Recognition of a Cohnella YugN family protein by a nanobody

This site on a YugN family protein from Cohnella posed a problem of desolvation. Its helices, strands and loops carry many carboxylates among a few nonpolar side chains, and a binder must compensate for the water it displaces from them.

The target sequence was: MLLENTGLVGVRSDLGHLDDSCDKLGFVRWQWEYRRATYDLKLHDRPSGNDYFLRMATRAIEGKLENPDAVLEIESVYIGRATFPHGMEYESKIPDAVMGIANQRMQELKKLLS

The starting nanobody was: QVQLVESGGGLVQPGGSLRLSCVASGFTISRSVVNWFRQAPGKEREFVAGVSPSRKYLYYADSVKGRFTVSRDDAKNTVYLQMNSLKPEDTGVYYCKRSKGPRLEPLWGQGTQVTVSS

Predicted starting complex, target first:
């Protein structure tokens, strides 16, 4: 599910600062292209046993992603349910507890990036 | 006053080693990305190496991977560059830089000369 009005879309940061801020909050960067990366936060829901990922898609607007001075922009924020074995689906409702944690982490990240 | 001061440069033979230090004053590096750059005569400044404050992320230019190691010591407010297997093309002035960040102006050191020559 696309998350709008998070205050994160359009935020710019250099790669070094974004990596550090996201790491402090438990995000893991995934990258296979030299100008795009995602930052994923795994969230476990104990009642259902399901895992969810909060995903931020980013794009380098300056420089290359091997250089910590590259400037990245957050393009979109998604949350979805992890599916076996390695998939994601975005149709399921997100449990209130999972969404609450996701919102807290996004607010903390916004403060770190401000 | 806020500054970065590099030291440890010098003249070495090809295959030699040097260890550079970048000491910060007027601010703490514990929350900053401090990176190494270099500039050869007549060329543009190029990125060399960097380390995140958590040390989870290490950044290296392709030309130095496997030969250079970047590290930090937050208690000494210092970032290091261990340079091994030095080549003549590593010759230049080495600078440390505090990253721009969303709220910080870039801060550069004055540089230390490294010369690799027989």
């Amino acid at each position: 599910m696309l998350l709008e009005n998070t205050g994160l879309v359009g935020v710019r940061s250099d790669l070094g600062h974004l990596d550090d801020s996201c790491d402090k909050l438990g995000f893991v960067r995934w990258q296979w292209e030299y100008r795009r990366a995602t930052y994923d936060l795994k969230l476990h829901d104990r009642p259902s046993g399901n895992d969810y990922f909060l995903r931020m898609a980013t794009r380098a607007i300056e420089g290359k992603l091997e250089n910590p001075d590259a400037v990245l922009e957050i393009e979109s924020v998604y949350i979805g349910r992890a599916t076996f074995p390695h998939g994601m689906e975005y149709e399921s409702k997100i449990p209130d507890a999972v969404m609450g944690i996701a919102n807290q982490r996004m607010q903390e990240l916004k403060k770190l990036l401000s | 006053q806020v500054q970065l001061v590099e030291s440890g440069g010098g003249l070495v033979q090809p295959g030699g080693s040097l260890r550079l230090s970048c000491v910060a004053s007027g601010f703490t590096i514990s929350r900053s990305v401090v990176n190494w750059f270099r500039q050869a005569p007549g060329k543009e400044r190029e990125f060399v190496a960097g380390v995140s404050p958590s040390r989870k992320y290490l950044y290296y230019a392709d030309s130095v991977k496997g030969r250079f190691t970047v590290s930090r010591d937050d208690a000494k407010n210092t970032v290091y560059l261990q340079m091994n297997s030095l080549k003549p093309e590593d010759t230049g002035v080495y600078y440390c830089k505090r990253s721009k960040g969303p709220r910080l102006e870039p801060l550069w050191g004055q540089g230390t000369q490294v010369t690799v020559s027989s």

All structures and outcomes were obtained by computation, and none by experiment. Residues are numbered sequentially along each chain, without an antibody numbering scheme. Each variant was made by changing binder residues in the incumbent, the best design up to that point.

1. The first variant was V33->Y/K56->Y. In CDR1, V33 lay against target G16, and in CDR2, K56 formed a salt bridge with target D23. With these changes, the binder likely ranked below the starting design. No reliable binding geometry emerged, perhaps because one tyrosine crowded the helix or the other removed a useful charge.

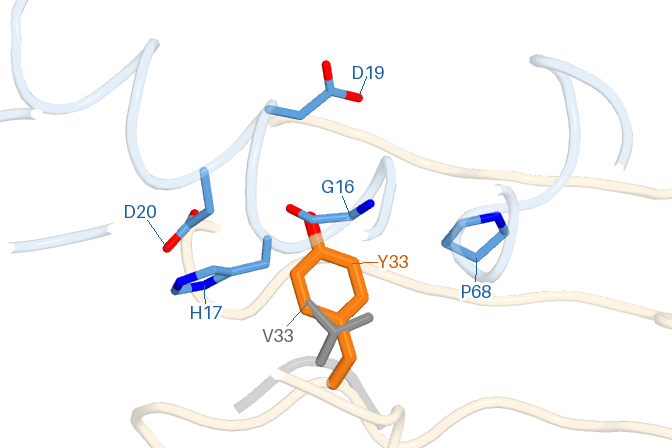
V33->Y beside target G16, D20 and P68, with the old side chain gray, the new one orange and target residues blue. In every panel, a dashed line is a polar contact in that particular model; the text counts only contacts that most of the models share.

2. S54->F/K56->M/Y59->S/S99->D replaced the CDR2 partners of target D23 (S54 and K56) and D19 (Y59), along with a CDR3 hydrogen bond to target D69. The predicted outcome was a loss of affinity. The variant could not be placed with confidence; lost polar contacts and a new carboxylate near target D69 were plausible causes.

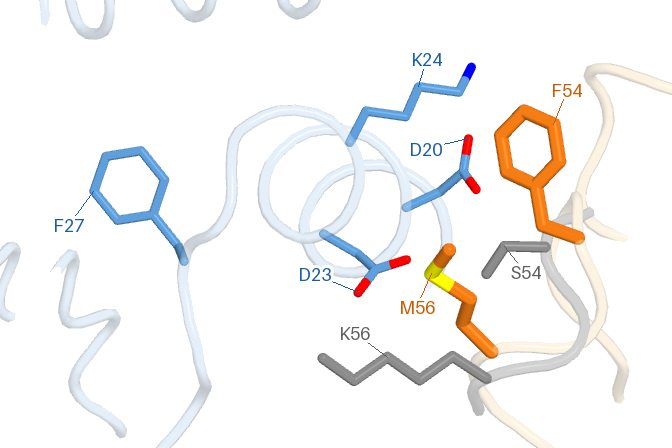
K56->M/S54->F, laid onto the earlier design's pose, near target D20, D23 and F27.

3. In Y57->K/R103->L, the CDR2 tyrosine had rested on target D19, while the CDR3 arginine had only grazed target S114. Applied together, the changes were predicted to yield a looser binder. The new contacts were uncertain, leaving unexplained why a lysine near acidic residues brought no net benefit.

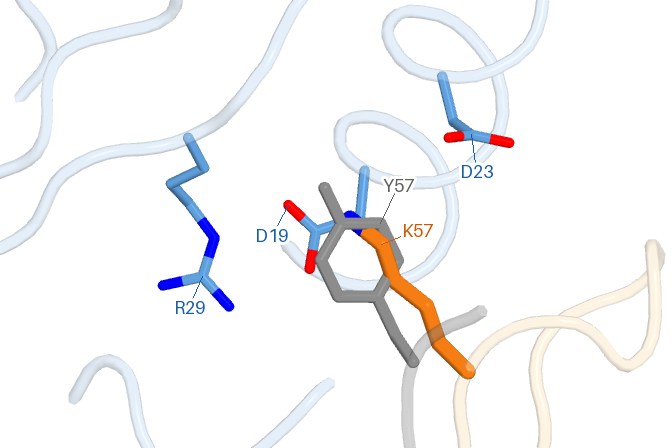
Y57->K with target D19, D23 and R29.

4. Y59->E/R103->S altered the same peripheral arginine and a tyrosine that covered target L15 and P68 while hydrogen bonding to D19. For this pair, computed binding was lower. No dependable pose was found, though glutamate would probably have been repelled by target D19.

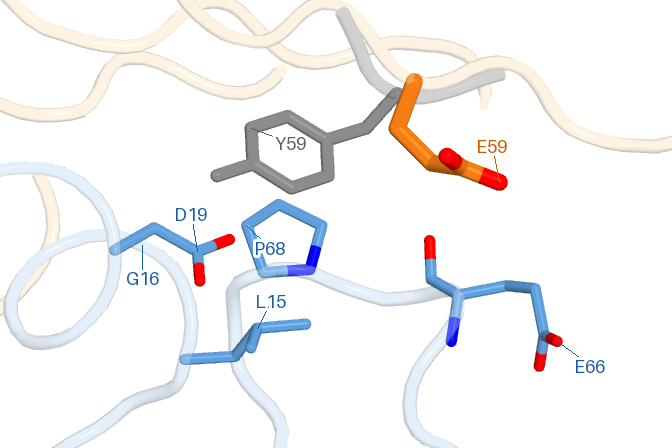
Y59->E, superimposed on the earlier pose, with target L15, D19 and P68.

5. N35->W/P53->K/Y57->R/K97->H spanned all three CDRs, at residues that met target P68, D20, D19 and D69, respectively. These changes decreased the binder's predicted affinity. Its placement was unresolved, and either the bulk of tryptophan or the loss of the K97 salt bridge to target D69 could have contributed.

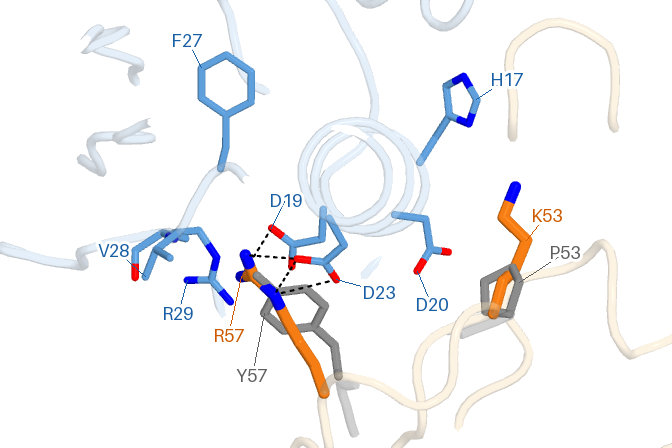
Y57->R/P53->K near target D19, D20, D23 and R29.

6. Y57->W/Y59->S exchanged both tyrosines bordering target D19. Modelling suggested that this hindered recognition, and the starting design remained the incumbent. The interface was poorly defined, but serine was probably too short to reproduce the packing and hydrogen bond of Y59.

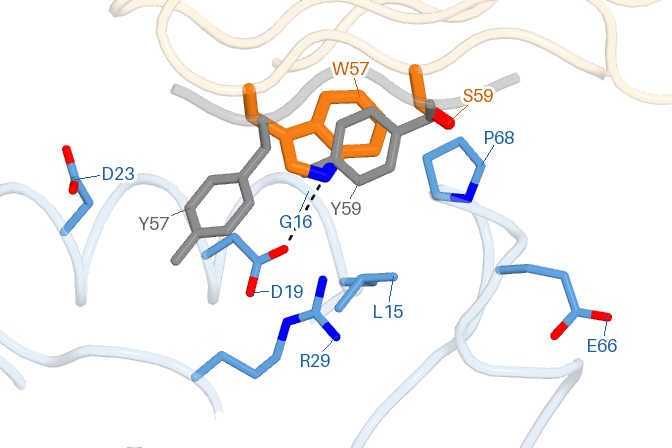
Y57->W/Y59->S around target L15, D19, R29 and P68.

7. V33->I/G101->T enlarged the valine over target G16 and a CDR3 glycine that scarcely reached target D14. With both changes, the binder likely ranked far above the incumbent, which it replaced. I33 stayed on target G16, and T101 packed against target H17. Binder K100 gained a salt bridge to target D14, and K56 a hydrogen bond to the backbone of target F27. Small, branched side chains may have improved the fit, although neither change was tested alone.

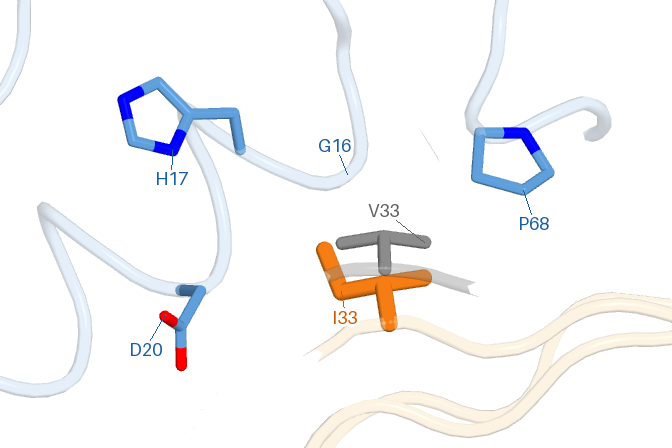
V33->I with target G16, H17, D20 and P68.

8. Y59->F/P102->A removed the hydroxyl bonded to target D19 and a CDR3 proline lying against target H17, L113 and S114. A large loss of affinity was predicted. No trustworthy pose remained, suggesting that the hydroxyl, the rigid proline ring or both mattered.

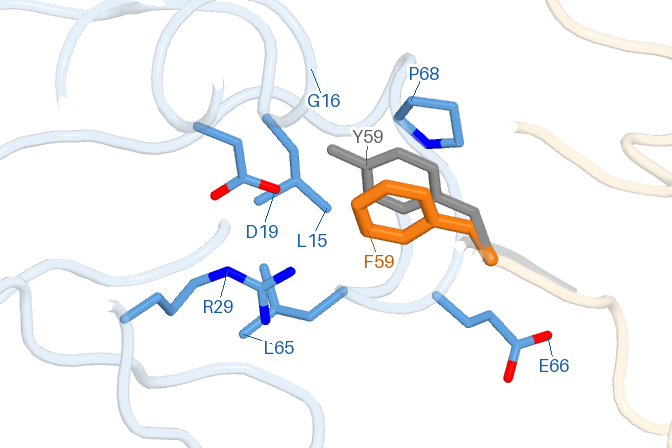
Y59->F, overlaid on the earlier pose, beside target L15, D19 and P68.

9. N35->L/P102->K changed that proline and the CDR1 asparagine touching target P68. The pair was expected to yield a much looser binder. Its contacts could not be established, but a flexible lysine may have failed to preserve the shape of CDR3.

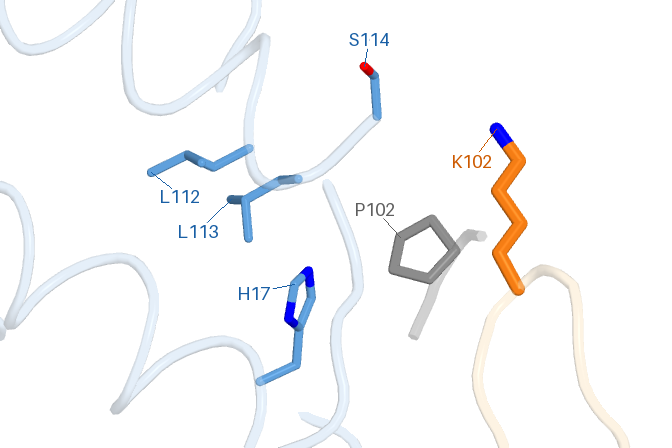
P102->K near target H17, L113 and S114.

10. N35->P/R103->E replaced the asparagine on target P68 and the arginine brushing target K111 and S114. Computed binding was much lower. The complex was ill defined; proline may have distorted the binder's backbone, or the added negative charge may have opposed the acidic site.

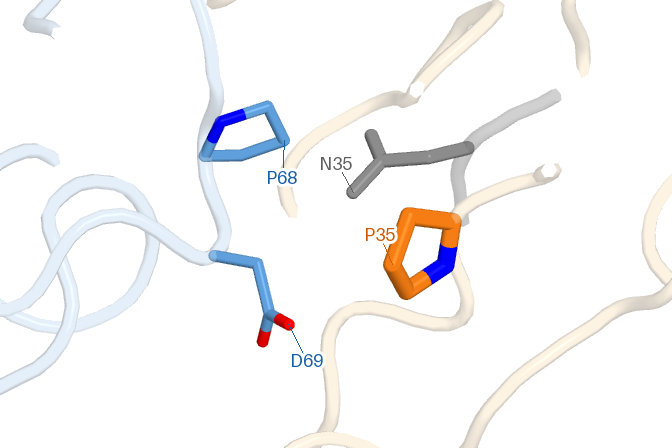
N35->P beside target P68 and D69.

11. P53->A/K100->R involved a CDR2 proline resting on target D20 and the CDR3 lysine paired with target D14. The changes increased predicted affinity and were carried forward. R100 kept the salt bridge and added packing on target D14. Binder A53 and S54 made backbone hydrogen bonds to target D20, which I33 now touched, while the hydrogen bonds from S54 to target D23 and K56 to target F27 disappeared. Replacing proline frees a backbone NH, and guanidinium offers a carboxylate a broad contact, so either change could have helped.

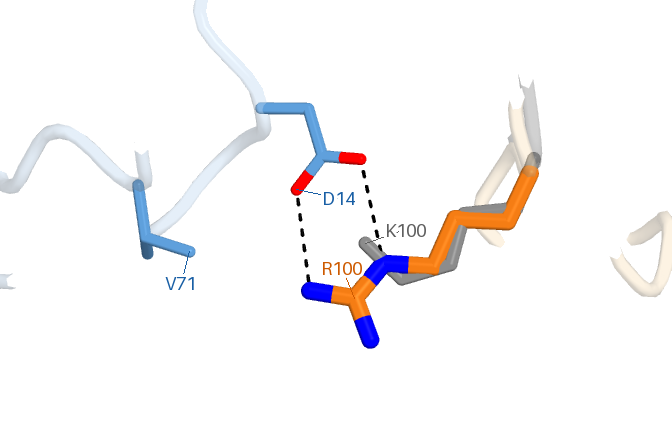
K100->R with target D14 and V71.

12. S54->G/Y57->F/Y59->H/P102->L altered the serine bonded to target D20, both tyrosines around target D19, and the proline on target H17. Y57 had also been hydrogen bonded to the backbone of target R29. Modelling suggested that the combination greatly hindered recognition. Without a credible pose, the loss of the tyrosine hydroxyls was only one possible explanation.

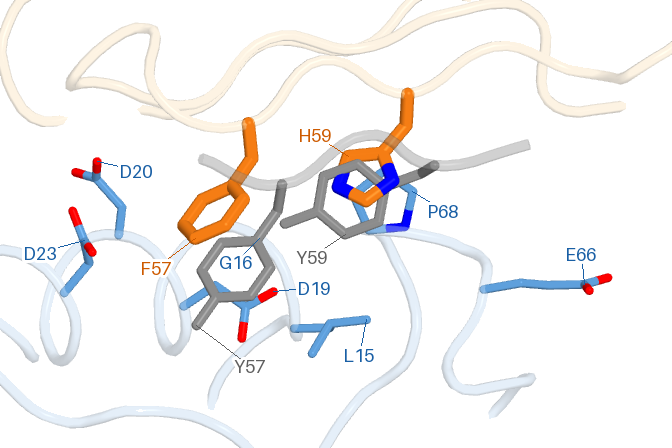
Y59->H/Y57->F near target L15, D19, D23 and P68.

13. S54->R/K56->L/Y59->R/P102->A replaced partners of target D20, D23, D19 and H17, respectively. The resulting binder likely ranked far below the incumbent. Its orientation was uncertain, and the added arginines apparently could not make up for the contacts surrendered.

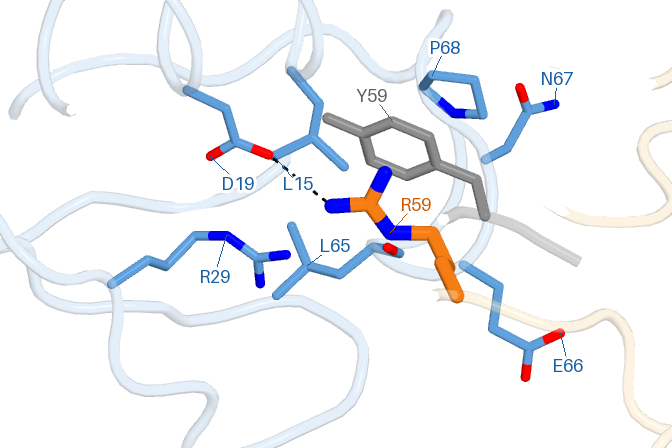
Y59->R among target L15, D19, E66 and P68.

14. Y57->L/T101->S trimmed the tyrosine on target D19 and R29 and the threonine on target H17. The prediction was a large loss of affinity. L57 reached only target D19, and S101 made no lasting contact. Binder N35 and S52 gained hydrogen bonds to target D69 and D20, respectively, but I33 and S54 lost their hold on target D20, and K56 its packing on target D23. The smaller side chains probably loosened the fit along the helix.

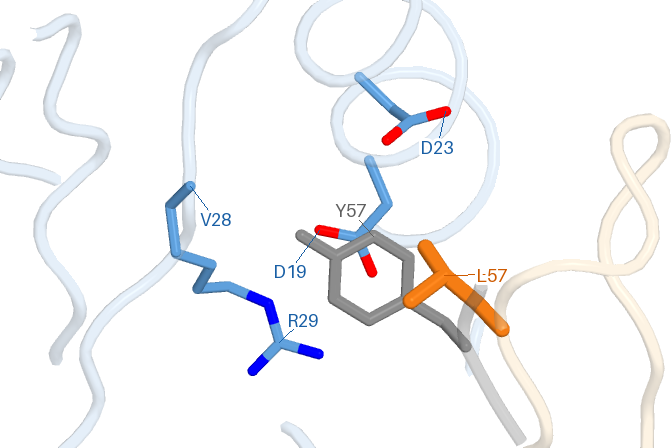
Y57->L with target D19, D23 and R29.

15. S54->G/Y57->R/L104->V/E105->P changed the serine bonded to target D20, the tyrosine on target D19 and R29, and two CDR3 residues without persistent contacts. The set was predicted to yield a tighter binder, which became the incumbent. R57 formed salt bridges to target D19 and D23, plausibly outweighing repulsion from nearby target R29. G54, V104 and P105 made no stable contacts, and A53 lost its bond to target D20. Binder I33 now reached target P68, and N35 hydrogen bonded to target D69. Arginine could not take sole credit, since it came with other changes and had also appeared in the lower-ranked variant 5.

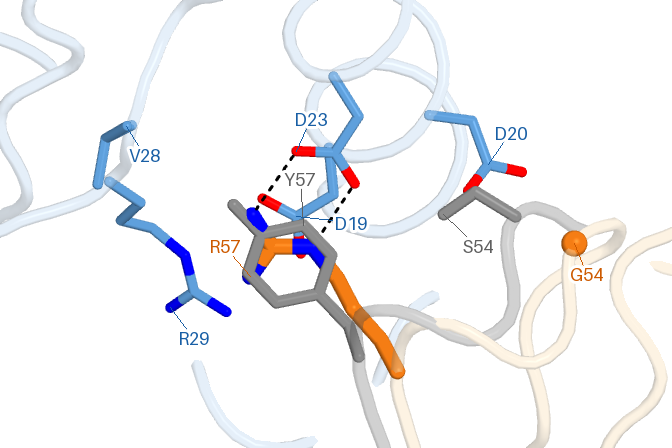
Y57->R/S54->G beside target D19, D20, D23 and R29.

16. K56->S/R100->G removed the side chains forming salt bridges with target D23 and D14. For this variant, modelled binding was much lower. No convincing pose was obtained, consistent with one or both ion pairs anchoring the binder.

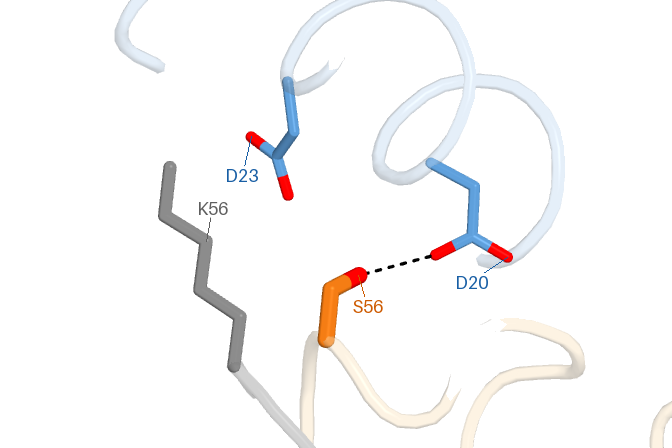
K56->S near target D20 and D23.

17. Y59->V/S99->Y exchanged the tyrosine on target L15, D19 and P68 and the serine bonded to target D69. The changes sharply decreased predicted affinity. The geometry was unresolved, but valine lacks a hydroxyl, and tyrosine may have been too large for position 99.

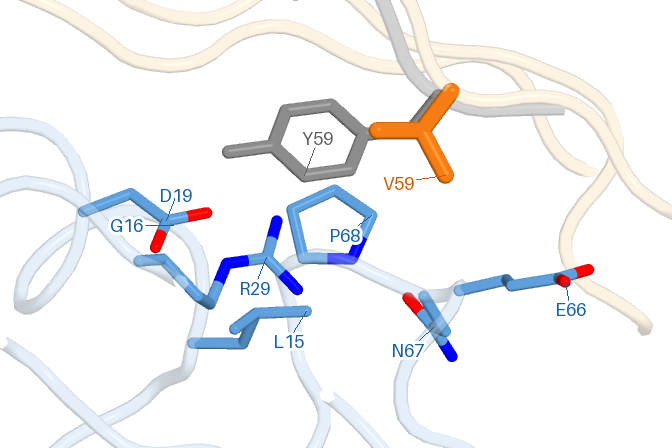
Y59->V, placed on the earlier pose, with target L15, D19 and P68.

18. S52->N/R57->H/S99->N/P102->I affected a CDR2 serine skimming target D20, the arginine bridging target D19 and D23, and partners of target D69 and H17. Modelling suggested that recognition was greatly hindered. New contacts could not be assigned, though a largely neutral histidine would probably replace arginine poorly.

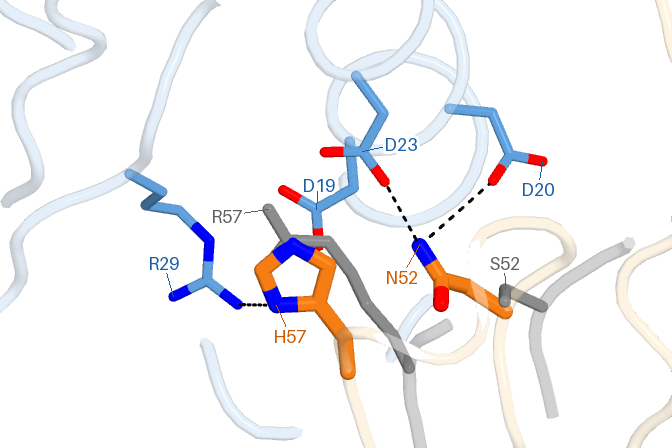
R57->H/S52->N around target D19, D20, D23 and R29.

The best design was variant 15, predicted to bind far better than the start. It carried V33->I/P53->A/S54->G/Y57->R/K100->R/G101->T/L104->V/E105->P.

Its sequence was: QVQLVESGGGLVQPGGSLRLSCVASGFTISRSIVNWFRQAPGKEREFVAGVSAGRKRLYYADSVKGRFTVSRDDAKNTVYLQMNSLKPEDTGVYYCKRSRTPRVPPLWGQGTQVTVSS

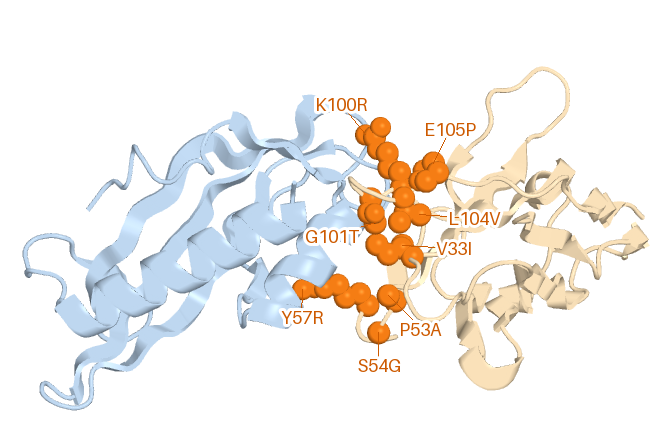
The final complex, with the target pale blue, the binder pale orange and side chains that differ from the start as orange spheres.

The predictions favored a binder that gave the target's carboxylates well-placed partners. Binder K56 and R57 met target D23, R57 and Y59 met target D19, R100 met target D14, and N35, K97 and S99 met target D69. Close packing completed the interface, with branched I33 over target G16, compact T101 and P102 against target H17, and the aromatic rings of Y59 and framework F47 on target P68.

Every variant that replaced K56, Y59, S99 or P102 ranked lower, although accompanying changes prevented individual blame. The predictions thus favored keeping these residues, with cations at binder positions 56, 57, 97 and 100 and modest branched side chains at 33 and 101. They disfavored new acidic residues, large aromatics in place of small contact residues, and positive charge bought at the expense of the Y59 or P102 rings.